Designing a nanobody against dynein light chain roadblock

The target is dynein light chain roadblock from Euplotidae: MNKIEETWNRINTHKGVEGIIIIDSMGSAIKTTMDQNKTIEYGSLVNQFCEKAILCIKSLHEEEEIVFIRIRSQNKNEIMIAPTEDYTLIVVQNPSEEAS

The starting nanobody, numbered sequentially along its chain, is: QVQLQESGGGLVQAGGSLRLSCTVSGRISDDGLVGWFRQAAGKGREFVAAMNWNYGFTYHTDSVKGRFTISKDSAKNTMYLQMNSLKPEDTAVYYCAHSQYVLRARREERYGNWGQGTQVTVSS

A model of the two together, with the target as the first chain:
């Protein structure tokens, strides 16, 4: 838990961060800055995406594991995902440095 | 519903080999894993190895990497765990288990279907 709290505190201070979600091994939110509906929506969709991303990497490089995924969409919105064995970290951000 | 049946456990001397079998009935999804966990007396279940049923890639815990090999015979719907260079520390009940998902493949709570277990005892 100390490692998760340290990561949470570090990320939560970055400008442009709009949300942080940590999902446990069963897909339930451990900690979130977002409302319940957004937390469930991001968690479910990210878990489904990670399943296919893992299949992709394991098919190309069997001995490798995903460390990090970055998805950037229009208007500089980003979703950053770290699907570790103990949890999945999801960061919703806009790196344009604008205050929101 | 996926059903799993282990066999092949027994008593073996340290340094020896043993092959466990897991017969699978039911349909396994594209993402599905079939794996081995073990539980020594007085301890929790720990991950040993797993493979994706359809694509064949594998996972191993560090302590068995190089000694244990997981494989499949698709015609018999059977997964095998070949255990070589066995140590007394490998003594445990070995369970075959199934998960619908590849995410967090080493976590026992991701596995929803379990066999009854087979005892492996490694004597010194």
């Amino acid at each position: 838990m100390n490692k998760i709290e340290e990561t949470w505190n570090r990320i939560n201070t970055h400008k442009g961060v709009e949300g942080i979600i940590i999902i446990d091994s069963m897909g339930s939110a451990i900690k979130t800055t977002m409302d319940q509906n957004k937390t469930i929506e991001y968690g479910s969709l990210v878990n489904q995406f990670c399943e296919k991303a893992i299949l992709c990497i394991k098919s190309l490089h069997e001995e490798e594991e995903i460390v990090f995924i970055r998805i950037r969409s229009q208007n500089k919105n980003e979703i950053m995902i770290a699907p570790t064995e103990d949890y999945t970290l999801i960061v919703v951000q806009n790196p344009s440095e604008e205050a929101s | 519903q996926v059903q799993l049946q282990e066999s092949g456990g027994g008593l073996v001397q340290a340094g020896g080999s043993l092959r466990l079998s897991c017969t699978v009935s039911g349909r396994i999804s594209d993402d599905g894993l079939v794996g081995w966990f073990r539980q020594a007396a007085g301890k929790g279940r720990e991950f040993v190895a797993a493979m994706n049923w359809n694509y064949g890639f594998t996972y191993h815990t560090d302590s068995v990497k190089g000694r244990f090999t997981i494989s499949k015979d698709s015609a018999k719907n059977t997964m095998y765990l070949q255990m070589n260079s066995l140590k007394p520390e490998d003594t445990a009940v070995y369970y075959c288990a199934h998960s619908q998902y590849v995410l967090r493949a080493r976590r026992e709570e991701r596995y929803g279907n379990w066999g009854q277990g087979t005892q492996v005892t490694v004597s010194s």

All structures and effects on binding described here are computer predictions rather than measurements.

What does R106Y do in the nanobody's CDR3? The swap is expected to reduce affinity. Arg106 forms salt bridges with the target's Glu65 and Glu85, and also meets Glu85 through packing and a backbone hydrogen bond. The tyrosine variant has no reliable pose to inspect, but a neutral ring probably suits these acidic loops poorly. The parent sequence stays.

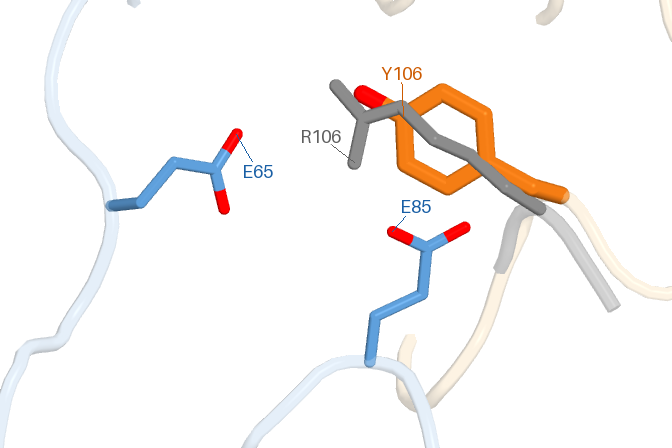
R106Y near Glu65 and Glu85, with the old side chain in gray, the new one in orange and target residues in blue. In every panel, a dashed line is a polar contact in that particular model; the text goes by what most predictions agree on, which may be fewer bonds.

How does R104H, also in CDR3, fare? It brings a predicted gain. Arg104 rests against the target's Ser25, Glu85 and Tyr87 and hydrogen-bonds to Thr88. Histidine keeps that bond, packs against Ser25, Tyr87 and Thr88, and adds hydrogen bonds to the backbone of Thr84 and Glu85. A compact polar ring seems to fit this loop better, even though the binder's Arg106 loses its salt bridge to Glu85. R104H enters the parent sequence.

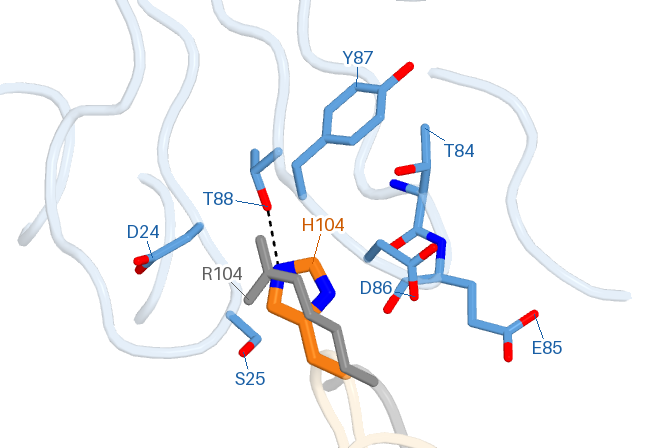
R104H with the target's Ser25 and the stretch from Thr84 to Thr88.

What follows from H104R/G112A, both in CDR3? Predicted affinity falls. Arginine still bonds to the target's Thr88, but trades the backbone of Thr84 and Glu85 for that of Asp24 and Ser25. Position 112 has no lasting target contact as glycine or alanine. The previous variant makes the return to arginine the likelier cause, and neither swap is kept.

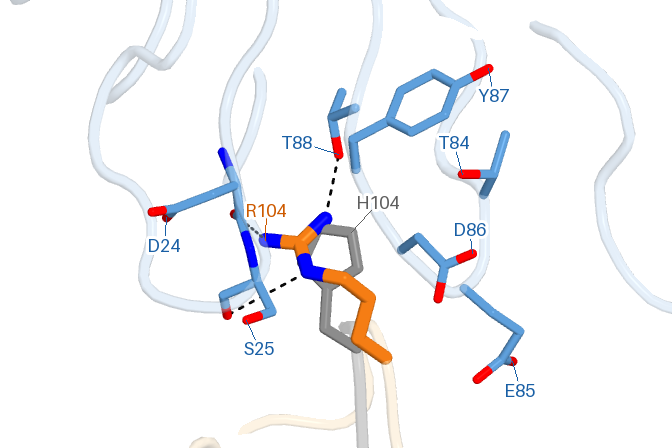
H104R with the target's Asp24, Ser25 and Thr84 to Thr88.

What about reversing a CDR3 charge with E109K? This is a predicted loss. Glu109 hydrogen-bonds to the target's Ser25 and lies against both Ser25 and Met26, whereas lysine retains only the Met26 contact. The serine hydroxyl may need an acceptor, which a carboxylate supplies and lysine cannot. Glu109 remains.

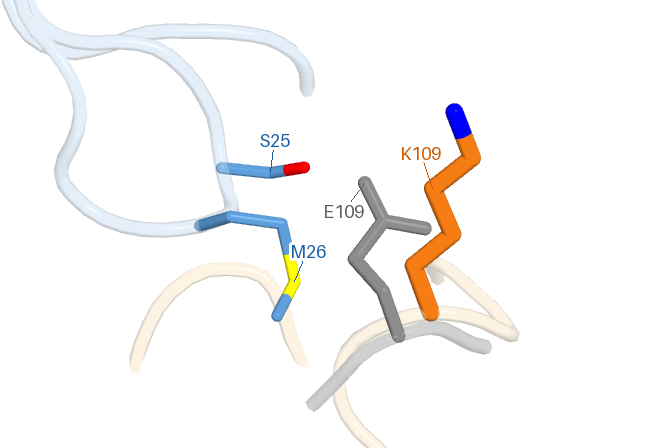
E109K beside the target's Ser25 and Met26.

How does the interface respond to L103V in CDR3? The swap is expected to reduce affinity sharply. Leu103 lies on a target helix, touching Asn47, Cys50 and Ile54, with a backbone hydrogen bond to Glu51. No dependable pose emerges with valine. Being shorter and branched next to the backbone, it may both underfill the site and strain the loop. Leucine is retained.

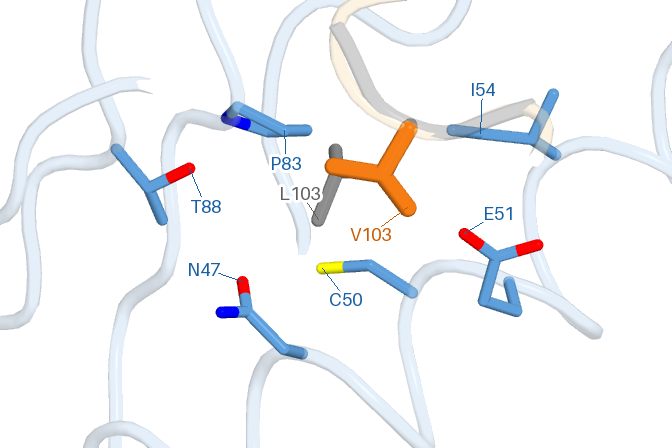
L103V among the target's Asn47, Cys50, Glu51, Ile54, Pro83 and Thr88.

What happens with F57R/H104F, spanning CDR2 and CDR3? The predicted loss is large. In the parent sequence, Phe57 packs against the target's Lys58, Ser59 and Glu62 while His104 makes its hydrogen bonds. The variant cannot be placed with confidence. Arginine could be repelled by Lys58, and phenylalanine lacks histidine's polar atoms, so either might be responsible. Both swaps are dropped.

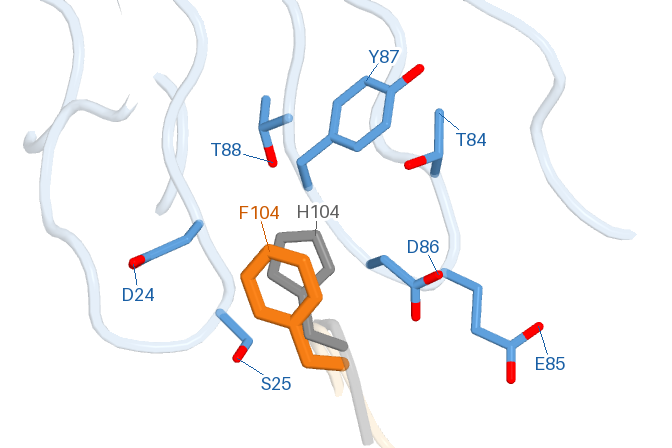
H104F with the target's Asp24, Ser25 and Thr84 to Thr88.

What is the effect of Y55M/Y59I in CDR2? Together they are expected to enhance affinity. The binder's Tyr55 touches the target's Leu55, and methionine holds that contact while reaching the target's Ser59, perhaps because a flexible chain follows the helix surface more closely. The binder's Tyr59 packs on the target's Lys58, but isoleucine only grazes the target's Glu65. Neither swap is tested alone, so the credit cannot be divided. Both are carried forward.

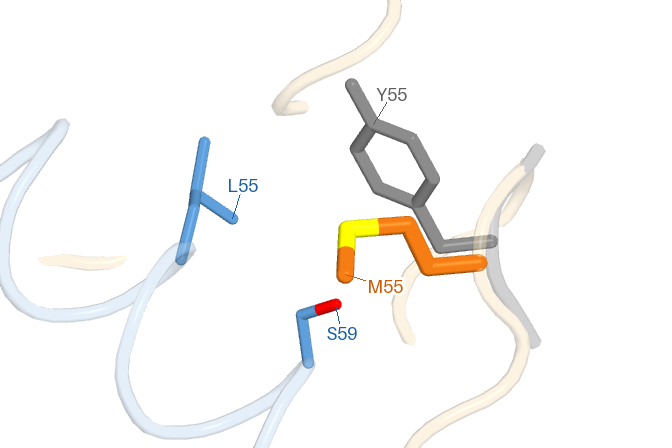
Y55M against the target's Leu55 and Ser59.

Where does D31F/H104S, in CDR1 and CDR3, lead? It leads to a steep drop in predicted affinity. The binder's Asp31 sits near the like charge of the target's Glu51, but forms a salt bridge with Lys52 and touches Leu55. Phenylalanine cannot make that bridge, and serine is probably too short to reproduce His104's bonds. With no trustworthy pose, the two effects cannot be separated. The parent sequence stands.

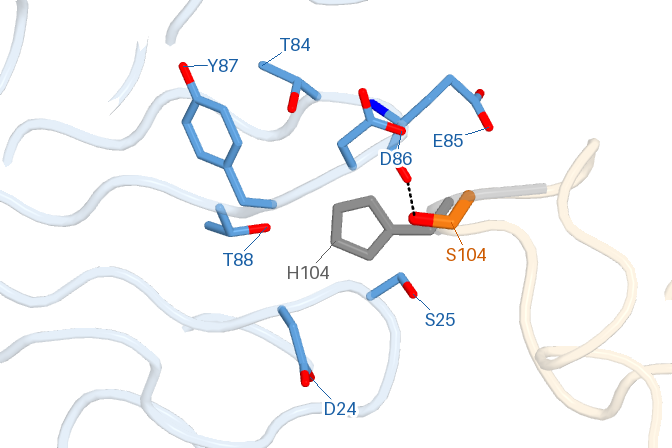
H104S with the target's Asp24, Ser25 and Thr84 to Thr88.

What does F57W/H104K change? Predicted affinity is about the same. Tryptophan keeps the target's Lys58 and Glu62 but leaves Leu55. Lysine preserves the packing on Ser25 and Tyr87 and the bonds to Thr88 and the Thr84 backbone, exchanging the backbone of Glu85 for that of Tyr87. Elsewhere, the binder's Asp31 loses its salt bridge and Leu103 slips off the target's Cys50. An aromatic ring at 57 and a suitable donor at 104 appear tolerable, although opposing effects could cancel. The pair is not adopted.

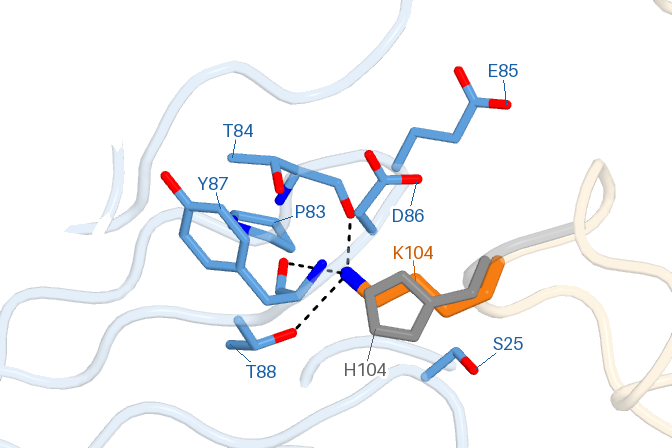
H104K with the target's Ser25 and Pro83 to Thr88.

How does Y101T/L103F in CDR3 compare with the parent sequence? It is expected to reduce affinity greatly. Tyr101 and Leu103 both lean on the target's Glu51, and the leucine also covers Asn47, Cys50 and Ile54. The variant yields no convincing pose. Threonine may offer too little surface, or phenylalanine may crowd the helix. Neither is kept.

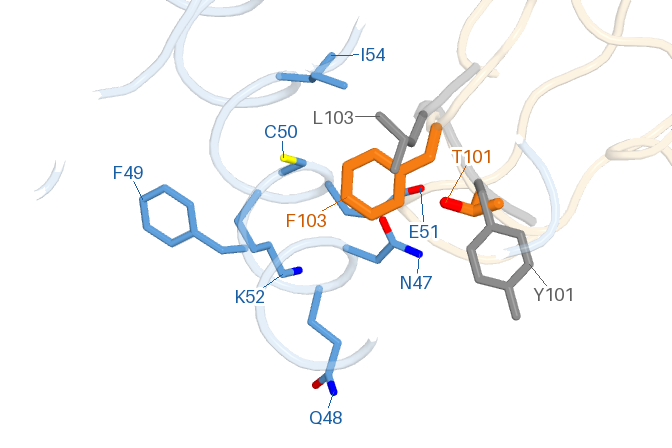
Y101T/L103F laid onto the parent sequence's pose, with the target's Asn47 to Lys52 and Ile54.

What if L103G removes that side chain altogether? The result is a predicted loss. Glycine retains the backbone hydrogen bond to the target's Glu51 but gives up all the leucine's packing, which suggests that the side chain matters in its own right. The penalty is milder than with valine, so size alone cannot explain this position. Leu103 stays.

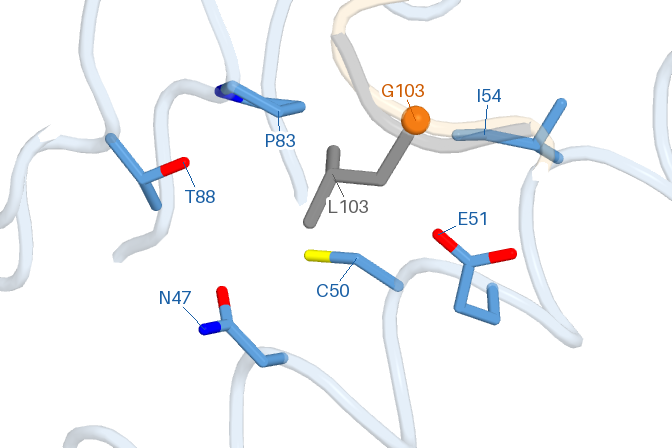
L103G among the target's Asn47, Cys50, Glu51, Ile54, Pro83 and Thr88.

What comes of F57L in CDR2? Modelled affinity drops sharply. Phenylalanine spans the target's Leu55, Lys58 and Glu62, while leucine touches only Lys58 and Ser59. The binder's Met55 also loses the target's Ser59, and a salt bridge between framework Lys65 and the target's Glu63 does not compensate. Since the tryptophan variant also leaves Leu55 with no net penalty, a flat ring reaching Glu62 seems to be the important feature. The swap is discarded.

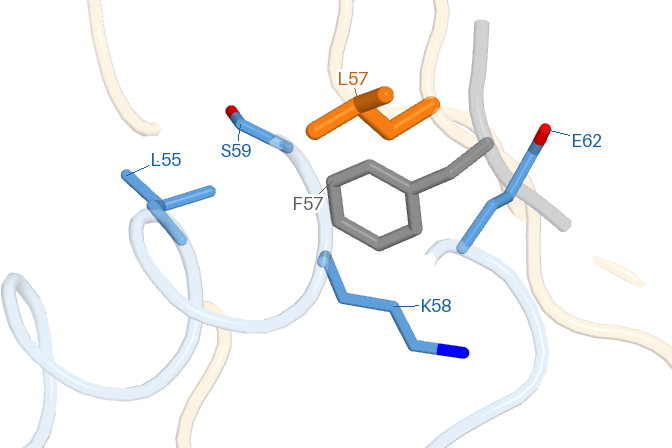
F57L with the target's Leu55, Lys58, Ser59 and Glu62.

What is the outcome of I28L/H104G, in CDR1 and CDR3? A large loss is predicted, and the pose becomes uncertain. The binder's Ile28 has no stable target contact, whereas glycine at 104 removes the ring that bonds to the target's Thr84, Glu85 and Thr88. H104G is the likelier cause, though I28L could act through the shape of its loop. The parent sequence is unchanged.

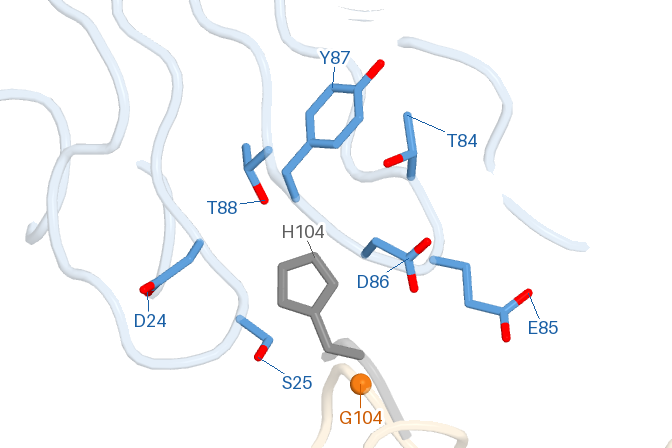
H104G laid onto the parent sequence's pose, with the target's Asp24, Ser25 and Thr84 to Thr88.

How does F57Y/G112S perform? This pair is expected to enhance affinity. Tyrosine keeps an aromatic ring against the target's Lys58 and Glu62, though it leaves Leu55, and the binder's Met55 now reaches Lys58 too. Serine at 112, like glycine, makes no consistent target contact. The tyrosine hydroxyl may suit its charged surroundings, or serine may steady CDR3, but the contacts do not settle the question. Both join the parent sequence.

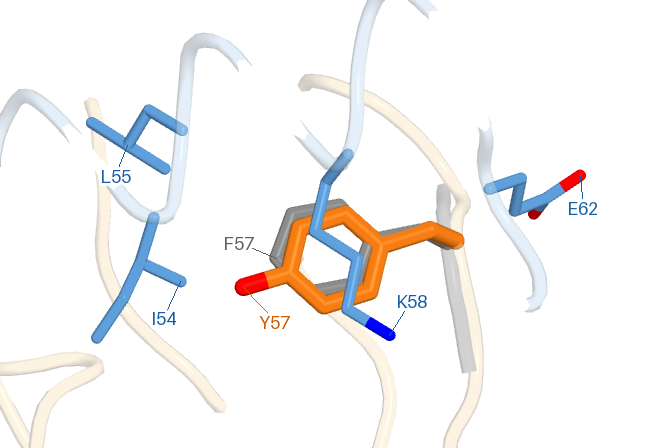
F57Y with the target's Ile54, Leu55, Lys58 and Glu62.

What does R106K/R107H do in CDR3? Predicted affinity declines. Lysine at 106 forms a salt bridge with the target's Glu85 in place of arginine's bridge with Glu65. Histidine at 107 hydrogen-bonds to Asp86 and the Glu85 backbone but forfeits arginine's salt bridge with Asp86. The binder's Met55, Leu103 and Arg110 also lose some packing. Arginine's reach and dependable charge may serve these acidic loops better, and both arginines stay.

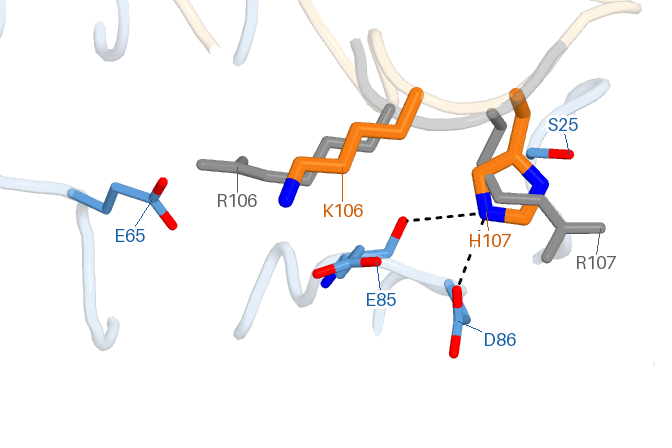
R106K/R107H with the target's Ser25, Glu65, Glu85 and Asp86.

What results from Y57F/H104G? The pair is expected to reduce affinity severely and leaves no credible pose. Phenylalanine lacks only the hydroxyl of the ring lying on the target's Lys58 and Glu62, and it serves adequately in earlier parent sequences. Glycine again strips away His104's side chain, making it the more probable cause. Neither swap is retained.

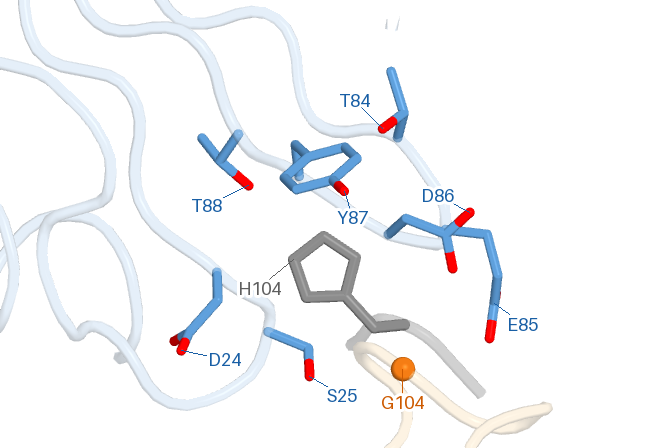
H104G with the target's Asp24, Ser25 and Thr84 to Thr88.

The best design overall carries Y55M/F57Y/Y59I/R104H/G112S. It shows a large predicted gain over the start, with moderate confidence in its modelled interface. Its sequence is: QVQLQESGGGLVQAGGSLRLSCTVSGRISDDGLVGWFRQAAGKGREFVAAMNWNMGYTIHTDSVKGRFTISKDSAKNTMYLQMNSLKPEDTAVYYCAHSQYVLHARREERYSNWGQGTQVTVSS

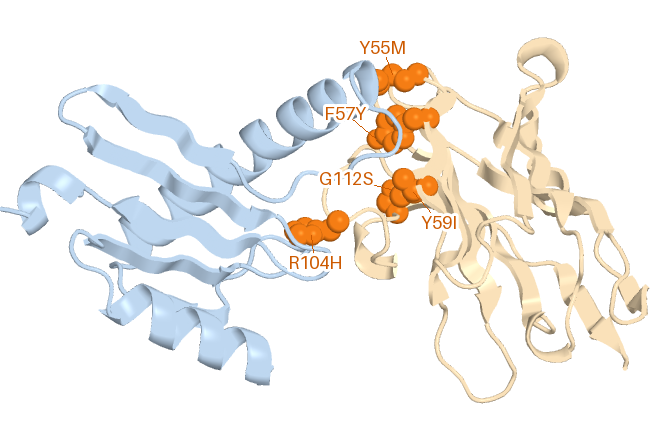
The final complex, with the target in pale blue, the nanobody in pale orange and side chains that differ from the start as orange spheres.

For this target, the predictions favor a CDR3 that joins hydrophobic packing on the helix to polar bonds with the loops. Binder position 103 prefers leucine against the target's Asn47, Cys50 and Ile54, while the backbones of Val102 and Leu103 bond to Glu51. Position 104 does best with histidine, bonding to Thr88 and the backbone of Thr84 and Glu85, though lysine appears tolerable. Arginines at 106 and 107 suit the target's Glu65 and Asp86, and glutamate at 109 suits Ser25.

In CDR2, the predictions favor an aromatic ring at 57 over the target's Lys58 and Glu62. The best design has tyrosine there, along with Met55 on the helix and Ile59 and Ser112, though each is tested only in a pair. They disfavor valine or glycine at 103, leucine at 57, tyrosine at 106, lysine at 109 and, judging from paired swaps, very small or nonpolar side chains at 104.